Scientist: The target is a response regulatory domain-containing protein from Planctomycetota.

Target sequence: MSNTPSESPGKVVFLSGDLMFASRVESAAKRSGLTFQLTGALPDASDASWVIVDLSMFSHLVDELPEHCQQNCPQATIIAYGAHVKTEQLRQARAAGIEHVLTKGQFDQQLPTLF

Starting binder: HFEYLRRMRRVERFIERLYREIRRELEELEVSEEQERRVRTFLRRLYDFLSQYLFSVVRRGASEKELEEAMEEFERAARENLDEFRAFLQEIRA

The predicted pose of the binder on its target:
Amino acid sequence: MSNTPSESPGKVVFLSGDLMFASRVESAAKRSGLTFQLTGALPDASDASWVIVDLSMFSHLVDELPEHCQQNCPQATIIAYGAHVKTEQLRQARAAGIEHVLTKGQFDQQLPTLF
Amino acid sequence: HFEYLRRMRRVERFIERLYREIRRELEELEVSEEQERRVRTFLRRLYDFLSQYLFSVVRRGASEKELEEAMEEFERAARENLDEFRAFLQEIRA
Repeated sequence: MSNTPSESPGKVVFLSGDLMFASRVESAAKRSGLTFQLTGALPDASDASWVIVDLSMFSHLVDELPEHCQQNCPQATIIAYGAHVKTEQLRQARAAGIEHVLTKGQFDQQLPTLF
Repeated sequence: HFEYLRRMRRVERFIERLYREIRRELEELEVSEEQERRVRTFLRRLYDFLSQYLFSVVRRGASEKELEEAMEEFERAARENLDEFRAFLQEIRA
């Protein structure tokens, strides 16, 4: 457990309309000493260490997401996740150049150790 | 400008209507003090998310059809969130 104070611990920006799952992601971020921002729009937070996108409502953003993050939060790791049955969404996200594209189940399984 | 303001007002009315509907449904539940705090947090996050999402659709100049689709999609998502939240409240009985 790393909770040493620092001037900028980093932030998890979470684009999702799943408010209950957002609470789980928030808990994981806080256990790792990160701040958390749930948002309904593309982030402009330069201190983001993680930008995580739920494809269920945000698949239309995947083509612009890598460039947006490079300009606004270049340090951030970009993760997109979606339902395993939504193969076109997952394929589109990979084709857009997003390095980490997961099913929701895979993302949820990784959460305890992700940050 | 007139078109933009019209669409902003439409979004505002939609958000307020949906929020009130969901709030009323949650007020029908018997809740503990802990559950009441969870209800307030859920409602605040829902409102903030709705505002951020739908106003961003208007700001980027989306078509009327795209706005209508976004509002419909969001209402479905909000209803799903409500169902999951109700189930969560049952799990944390206090």

Every structure and effect discussed here comes from computational prediction, and none has been confirmed by experiment.

The first variant combines L46→F and F85→N. Binder L46 rests against target L19, and binder F85 against target M20. What happens?

Colleague: It scores far below the starting design, and no reliable bound arrangement emerges. A bulkier ring may crowd L19, or polar asparagine may be a poor partner for greasy M20, but the two effects can't be separated. The start remains the parent sequence.

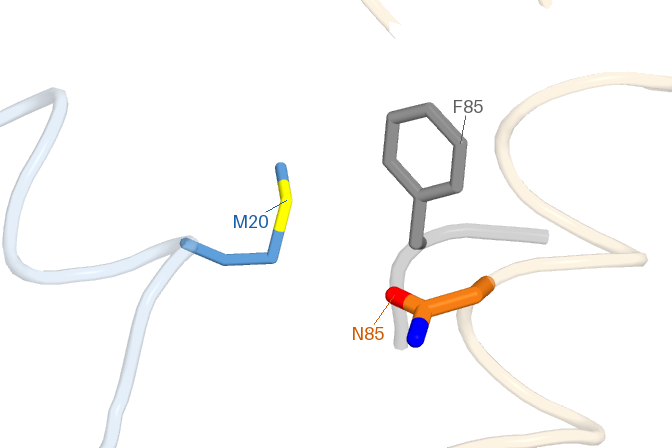
F85→N near target M20, with the variant laid onto the earlier pose, the old side chain in gray, the new one in orange and target residues in blue. Each close-up shows one of several predicted models, with close polar atoms joined by dashes; some don't hold up in repeat predictions, and the text doesn't count them.

Scientist: What about F49→Y with Y53→S? Both lie in binder helix 2. F49 covers target S16, G17, T39, G40, M57 and F58, while Y53 touches G40, M57 and F58.

Colleague: The pair is predicted to be very harmful and is dropped. Again the binder has no dependable placement. Plausibly, serine leaves the target's M57 and F58 uncovered, or the added hydroxyl at 49 is hard to bury.

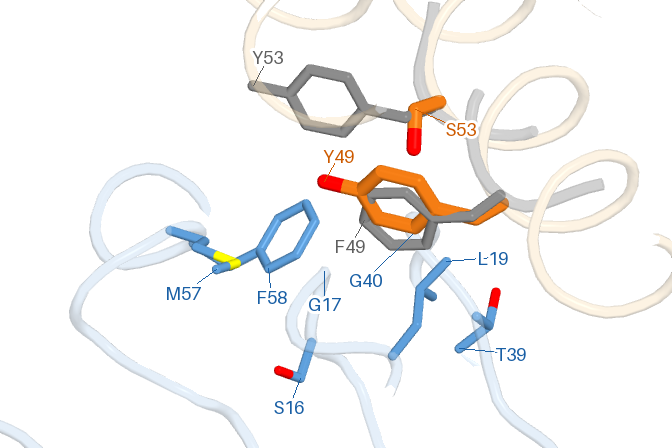
F49→Y and Y53→S, with target S16, G17, L19, T39, G40, M57 and F58.

Scientist: And V57→W with A77→Q? Binder V57 has no consistent contact with the target, and A77, in helix 3, touches target M57.

Colleague: Together they are expected to enhance affinity, and this variant becomes the parent sequence. W57 lies against target H60 and hydrogen-bonds to it, while Q77 reaches target G17 and D18 as well as M57. Binder Y53 and S56 also engage H60, and Y53 gains a hydrogen bond to the target's M57 backbone. The longer side chains seem to widen the interface, though neither can be credited alone.

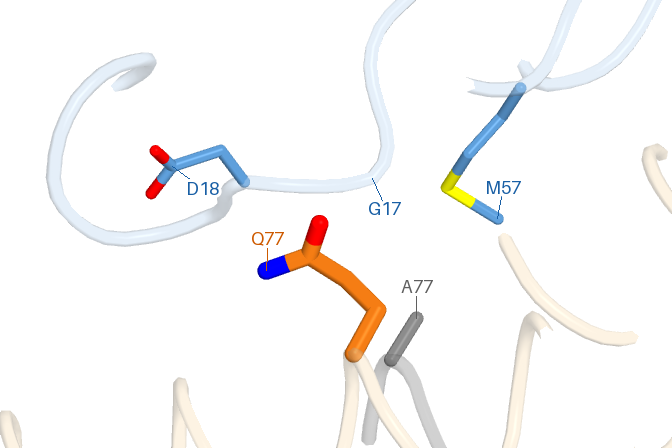
A77→Q, with target G17, D18 and M57.

Scientist: Binder R93, near the end of helix 3, makes no lasting contact with the target. What does R93→A do?

Colleague: It is predicted to be harmless, with no real gain either, so the parent sequence stays. Alanine doesn't engage the target any more than arginine does, which probably explains the indifference.

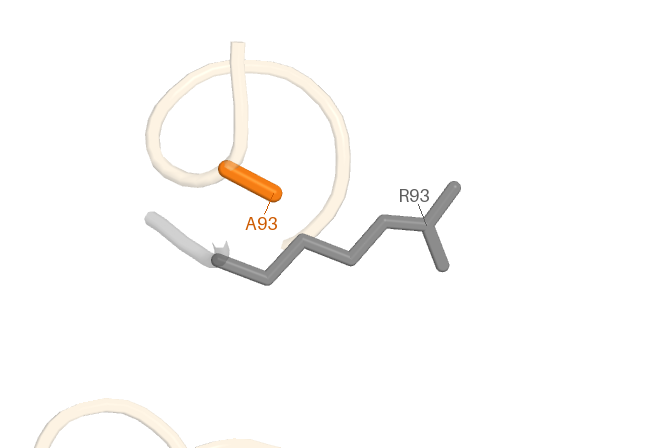
R93→A, with no target residue close enough to be drawn.

Scientist: Take F49→L alone. That binder ring spans the target patch formed by S16, G17, T39, G40, M57 and F58.

Colleague: The variant scores about level with the parent sequence and isn't adopted. Leucine keeps only S16 and G17, and binder Y53 loses its hydrogen bond to the target's M57 backbone. Apparently a smaller hydrophobic side chain is enough here, even with less coverage.

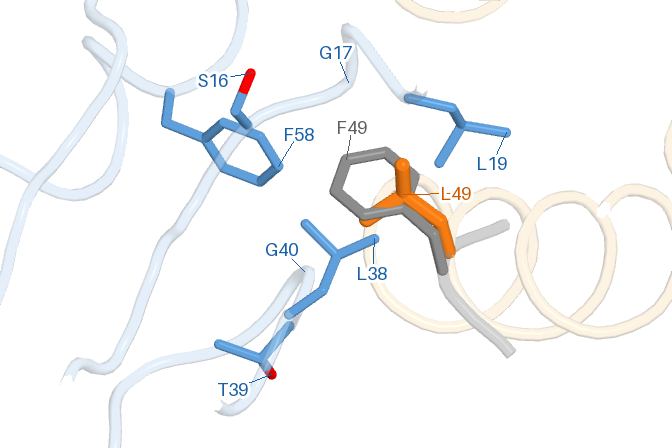
F49→L, with target S16, G17, L19, L38, T39, G40 and F58.

Scientist: How about Y53→E with F74→Q? Binder Y53 has that backbone hydrogen bond and lies against target M57, F58 and H60. Binder F74 also touches M57.

Colleague: That combination is expected to reduce affinity sharply, so it is discarded. E53 retains only F58, and Q74 loses steady contact altogether. Binder Q77 also leaves target G17 and D18, and new contacts from binder S56 and N81 don't compensate. The likely problem is stripping aromatic cover from the target's methionine, though either swap could dominate.

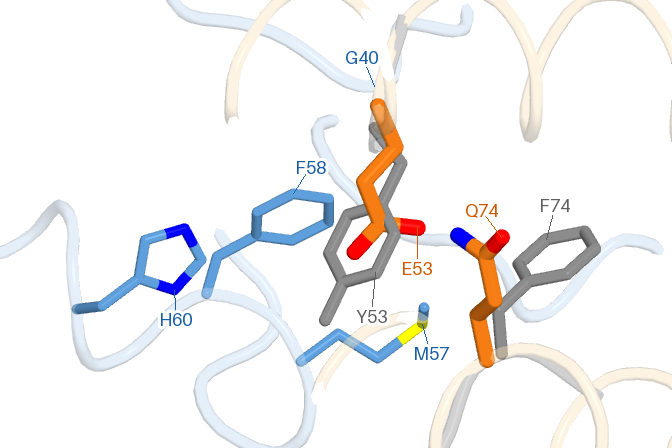
Y53→E and F74→Q, with target G40, M57, F58 and H60.

Scientist: Next are I15→V and W57→A. Binder I15 sits in helix 1 with no regular target contact, while W57 packs against target H60 and hydrogen-bonds to it.

Colleague: This one underperforms in silico, and the parent sequence keeps I15 and W57. Neither new residue holds a target contact. Binder S56 loses its bond to H60, and binder R60 trades H60's backbone for its side chain and loses a salt bridge with target E64. Removing the tryptophan probably loosens this edge, but I15→V may contribute.

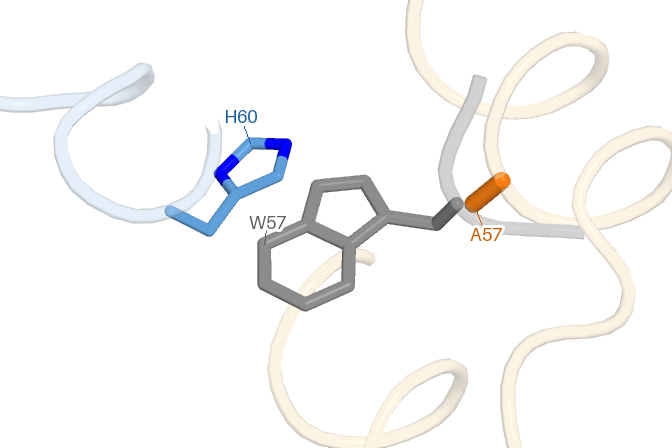
W57→A, with target H60.

Scientist: What of E73→N with N81→E? Binder E73 only grazes target S56 and M57. Binder N81 hydrogen-bonds to the backbone of target G17 and L19, and touches D18 and L19.

Colleague: They score well below the parent sequence and aren't kept. N73 bonds to the target's S56 backbone. E81 bonds to the backbone of L19 and M20 instead of G17 and L19, and sits near the like-charged D18, while binder Q77 loses G17 and D18. The longer side chain may fit this target loop poorly, but the swap at 73 could also be responsible.

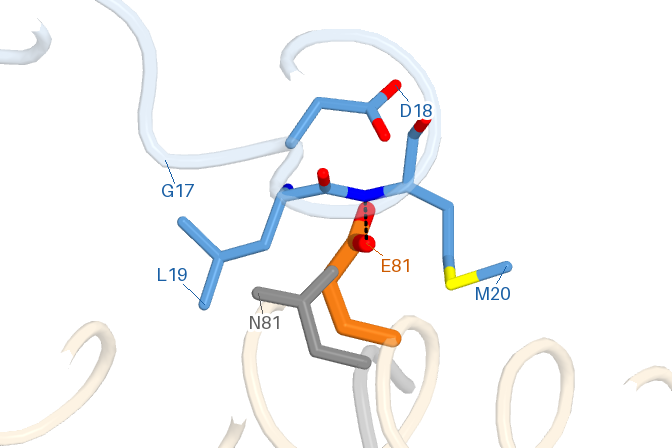
N81→E, with target G17, D18, L19 and M20.

Scientist: Suppose Y53→F and F85→Y come together. Binder Y53 contacts target M57, F58 and H60, including the backbone bond to M57, and F85 leans on target M20.

Colleague: The predicted affinity falls steeply, leaving the parent sequence unchanged. F53 still touches M57 and F58 but loses the hydrogen bond and H60, Y85 still touches M20, and binder Q77 loses target D18. Since that hydrogen bond also vanishes with F49→L at no evident cost, I suspect the extra hydroxyl at 85, though this pair can't establish it.

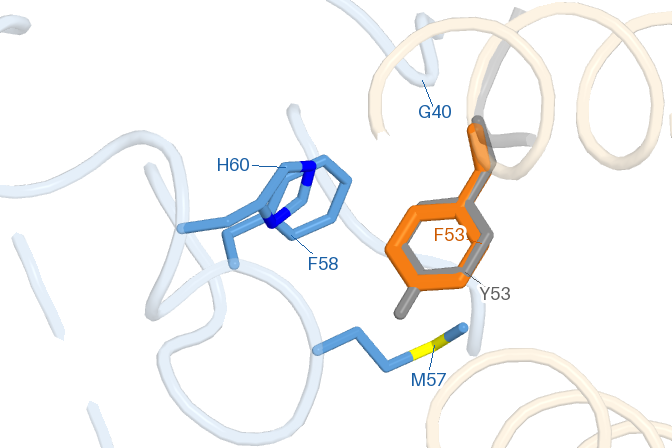
Y53→F, with target G40, M57, F58 and H60.

Scientist: And F49→K, replacing the binder ring that lies over target S16, G17, T39, G40, M57 and F58?

Colleague: That single swap is predicted to be severely harmful and is rejected. No trustworthy complex is modelled. Given that leucine is tolerated, the likely cause is putting a charge into a largely enclosed site with no acidic partner among those residues.

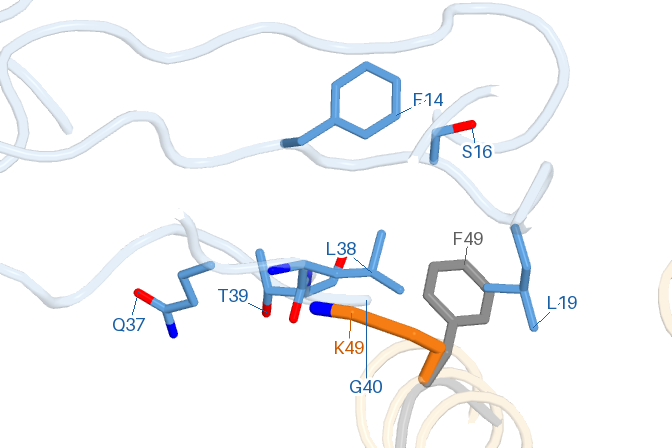
F49→K laid onto the earlier pose, with target F14, S16, L19, Q37, L38, T39 and G40.

Scientist: What does F85→L do by itself? The binder's phenylalanine there touches target M20.

Colleague: It outperforms the parent sequence in silico and takes its place. Leucine still packs against M20, while binder Y53, S56 and R60 lose contacts with target H60, so the contacts don't explain the gain. Perhaps a smaller, nonaromatic side chain fits more comfortably beside the methionine.

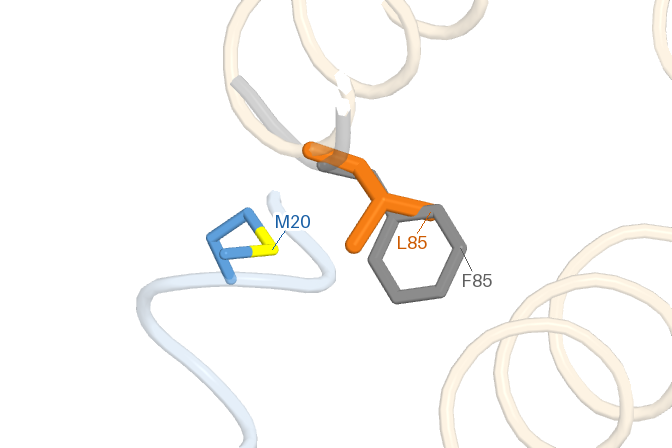
F85→L, with target M20.

Scientist: Then L85→M, at that same contact with target M20?

Colleague: There is essentially no predicted difference, so leucine stays. Methionine maintains the M20 contact, which fits the idea that this position suits a medium-sized hydrophobic side chain without a ring.

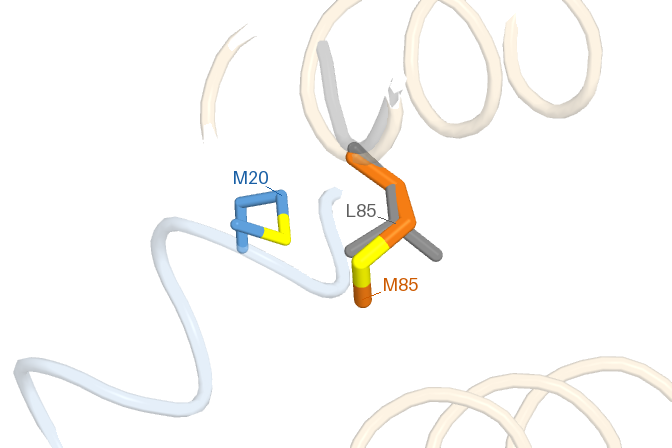
L85→M, with target M20.

Scientist: Binder Q52, in helix 2, hydrogen-bonds to target T39 and the G40 backbone, and rests against G40. How does Q52→I fare?

Colleague: It is expected to reduce affinity, and glutamine is retained. Isoleucine touches target G40 and A41, and binder N81 picks up target D18, but both hydrogen bonds at 52 disappear. This target loop seems to prefer a polar partner to extra hydrophobic packing.

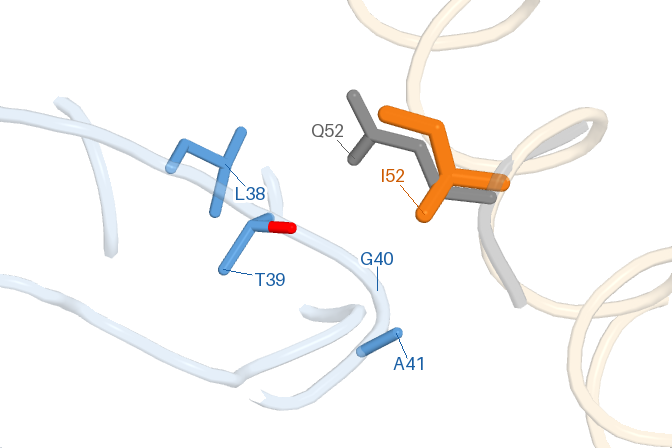
Q52→I, with target L38, T39, G40 and A41.

Scientist: Consider R60→L with E84→K. Binder R60 forms a salt bridge with target E64. Binder E84 touches target M20 and sits near D18, which shares its charge.

Colleague: The variant scores far below the parent sequence and is set aside. K84 does form a salt bridge with D18 and keeps M20, while L60 packs against target H60, which also regains contacts from binder Y53 and W57. But the E64 bridge is gone. That loss may outweigh the gains, or lysine may disturb helix 3; neither swap is tested alone.

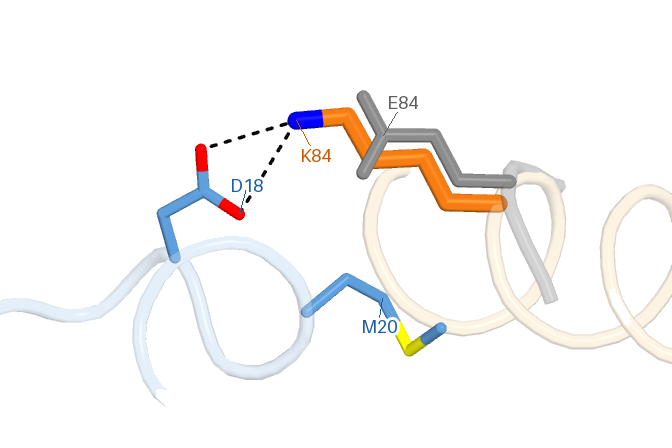
E84→K, with target D18 and M20.

Scientist: What about N81→D? The binder's asparagine touches target L19 and bonds to the backbone of G17 and L19.

Colleague: It comes out roughly neutral in silico and isn't carried forward. Aspartate keeps the L19 packing and backbone bond, loses the G17 bond, and lies against target D18 despite their like charges. So negative charge alone probably doesn't explain the variant containing N81→E; its extra length or the accompanying E73→N is more plausible.

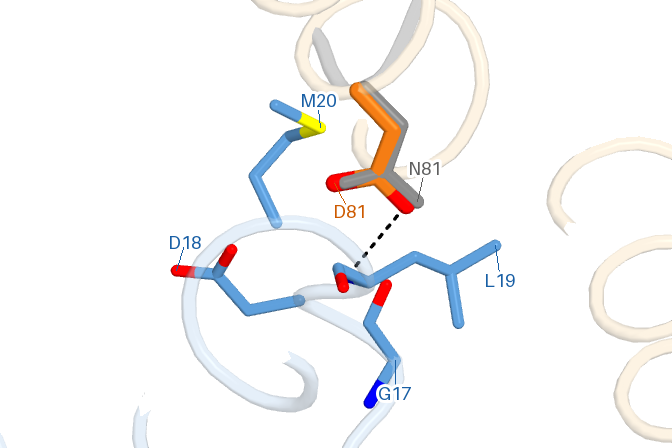
N81→D, with target G17, D18, L19 and M20.

Scientist: Binder R7 is in helix 1, without any steady target contact. What follows from R7→L?

Colleague: A large drop in predicted affinity, so arginine stays. Leucine doesn't engage the target either. Binder R45 loses target L38, while binder W57 and R60 gain hydrogen bonds to target H60. Those shifts don't account for such a drop, though an effect on the binder's own fold is possible.

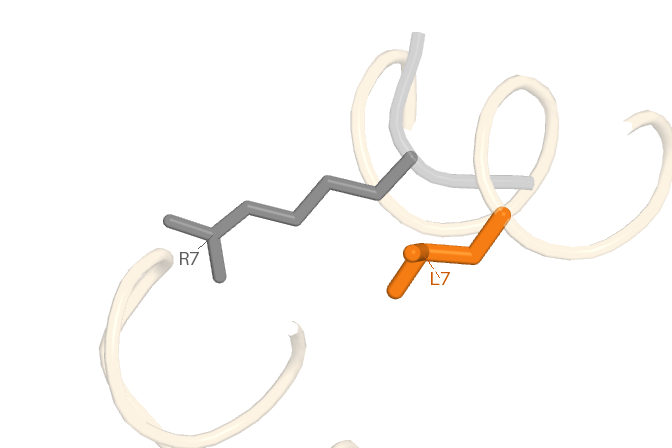
R7→L, with the old binder laid onto the new pose and no target residue close enough to be drawn.

Scientist: Which design comes out best overall?

Colleague: The one carrying V57→W, A77→Q and F85→L. It scores far above the start, and its interface is predicted with confidence.

Final binder: HFEYLRRMRRVERFIERLYREIRRELEELEVSEEQERRVRTFLRRLYDFLSQYLFSWVRRGASEKELEEAMEEFERQARENLDELRAFLQEIRA

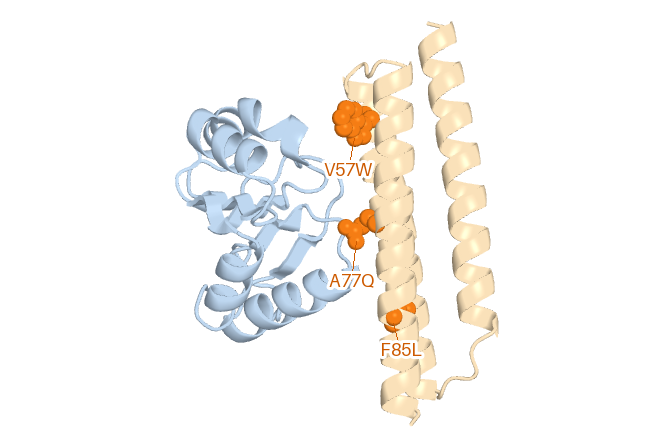
The whole final complex, with the target in pale blue, the binder in pale orange and side chains that differ from the start as orange spheres.

Scientist: What does this target want from a binder?

Colleague: The predictions favor hydrophobic cover from helices 2 and 3. Binder F42 and L46 meet target L19, Y53 and F74 cover target M57, and L85 and F88 meet target M20. Position 49 suits phenylalanine or leucine, and 85 suits leucine or methionine.

Around that core, they favor Q52 bonding to target T39 and G40, and a short asparagine or aspartate at 81 against the target's L19 backbone. W57 on target H60 and Q77 by target G17 and D18 are predicted to be helpful as a pair. Binder R45 and R60 form salt bridges with target E26 and E64, though their individual worth is untested.

They argue against lysine at 49, isoleucine at 52 and leucine at 7, even though 7 lies outside the interface. Replacing Y53 or putting a polar group at 85 also looks risky, but that evidence comes only from paired swaps.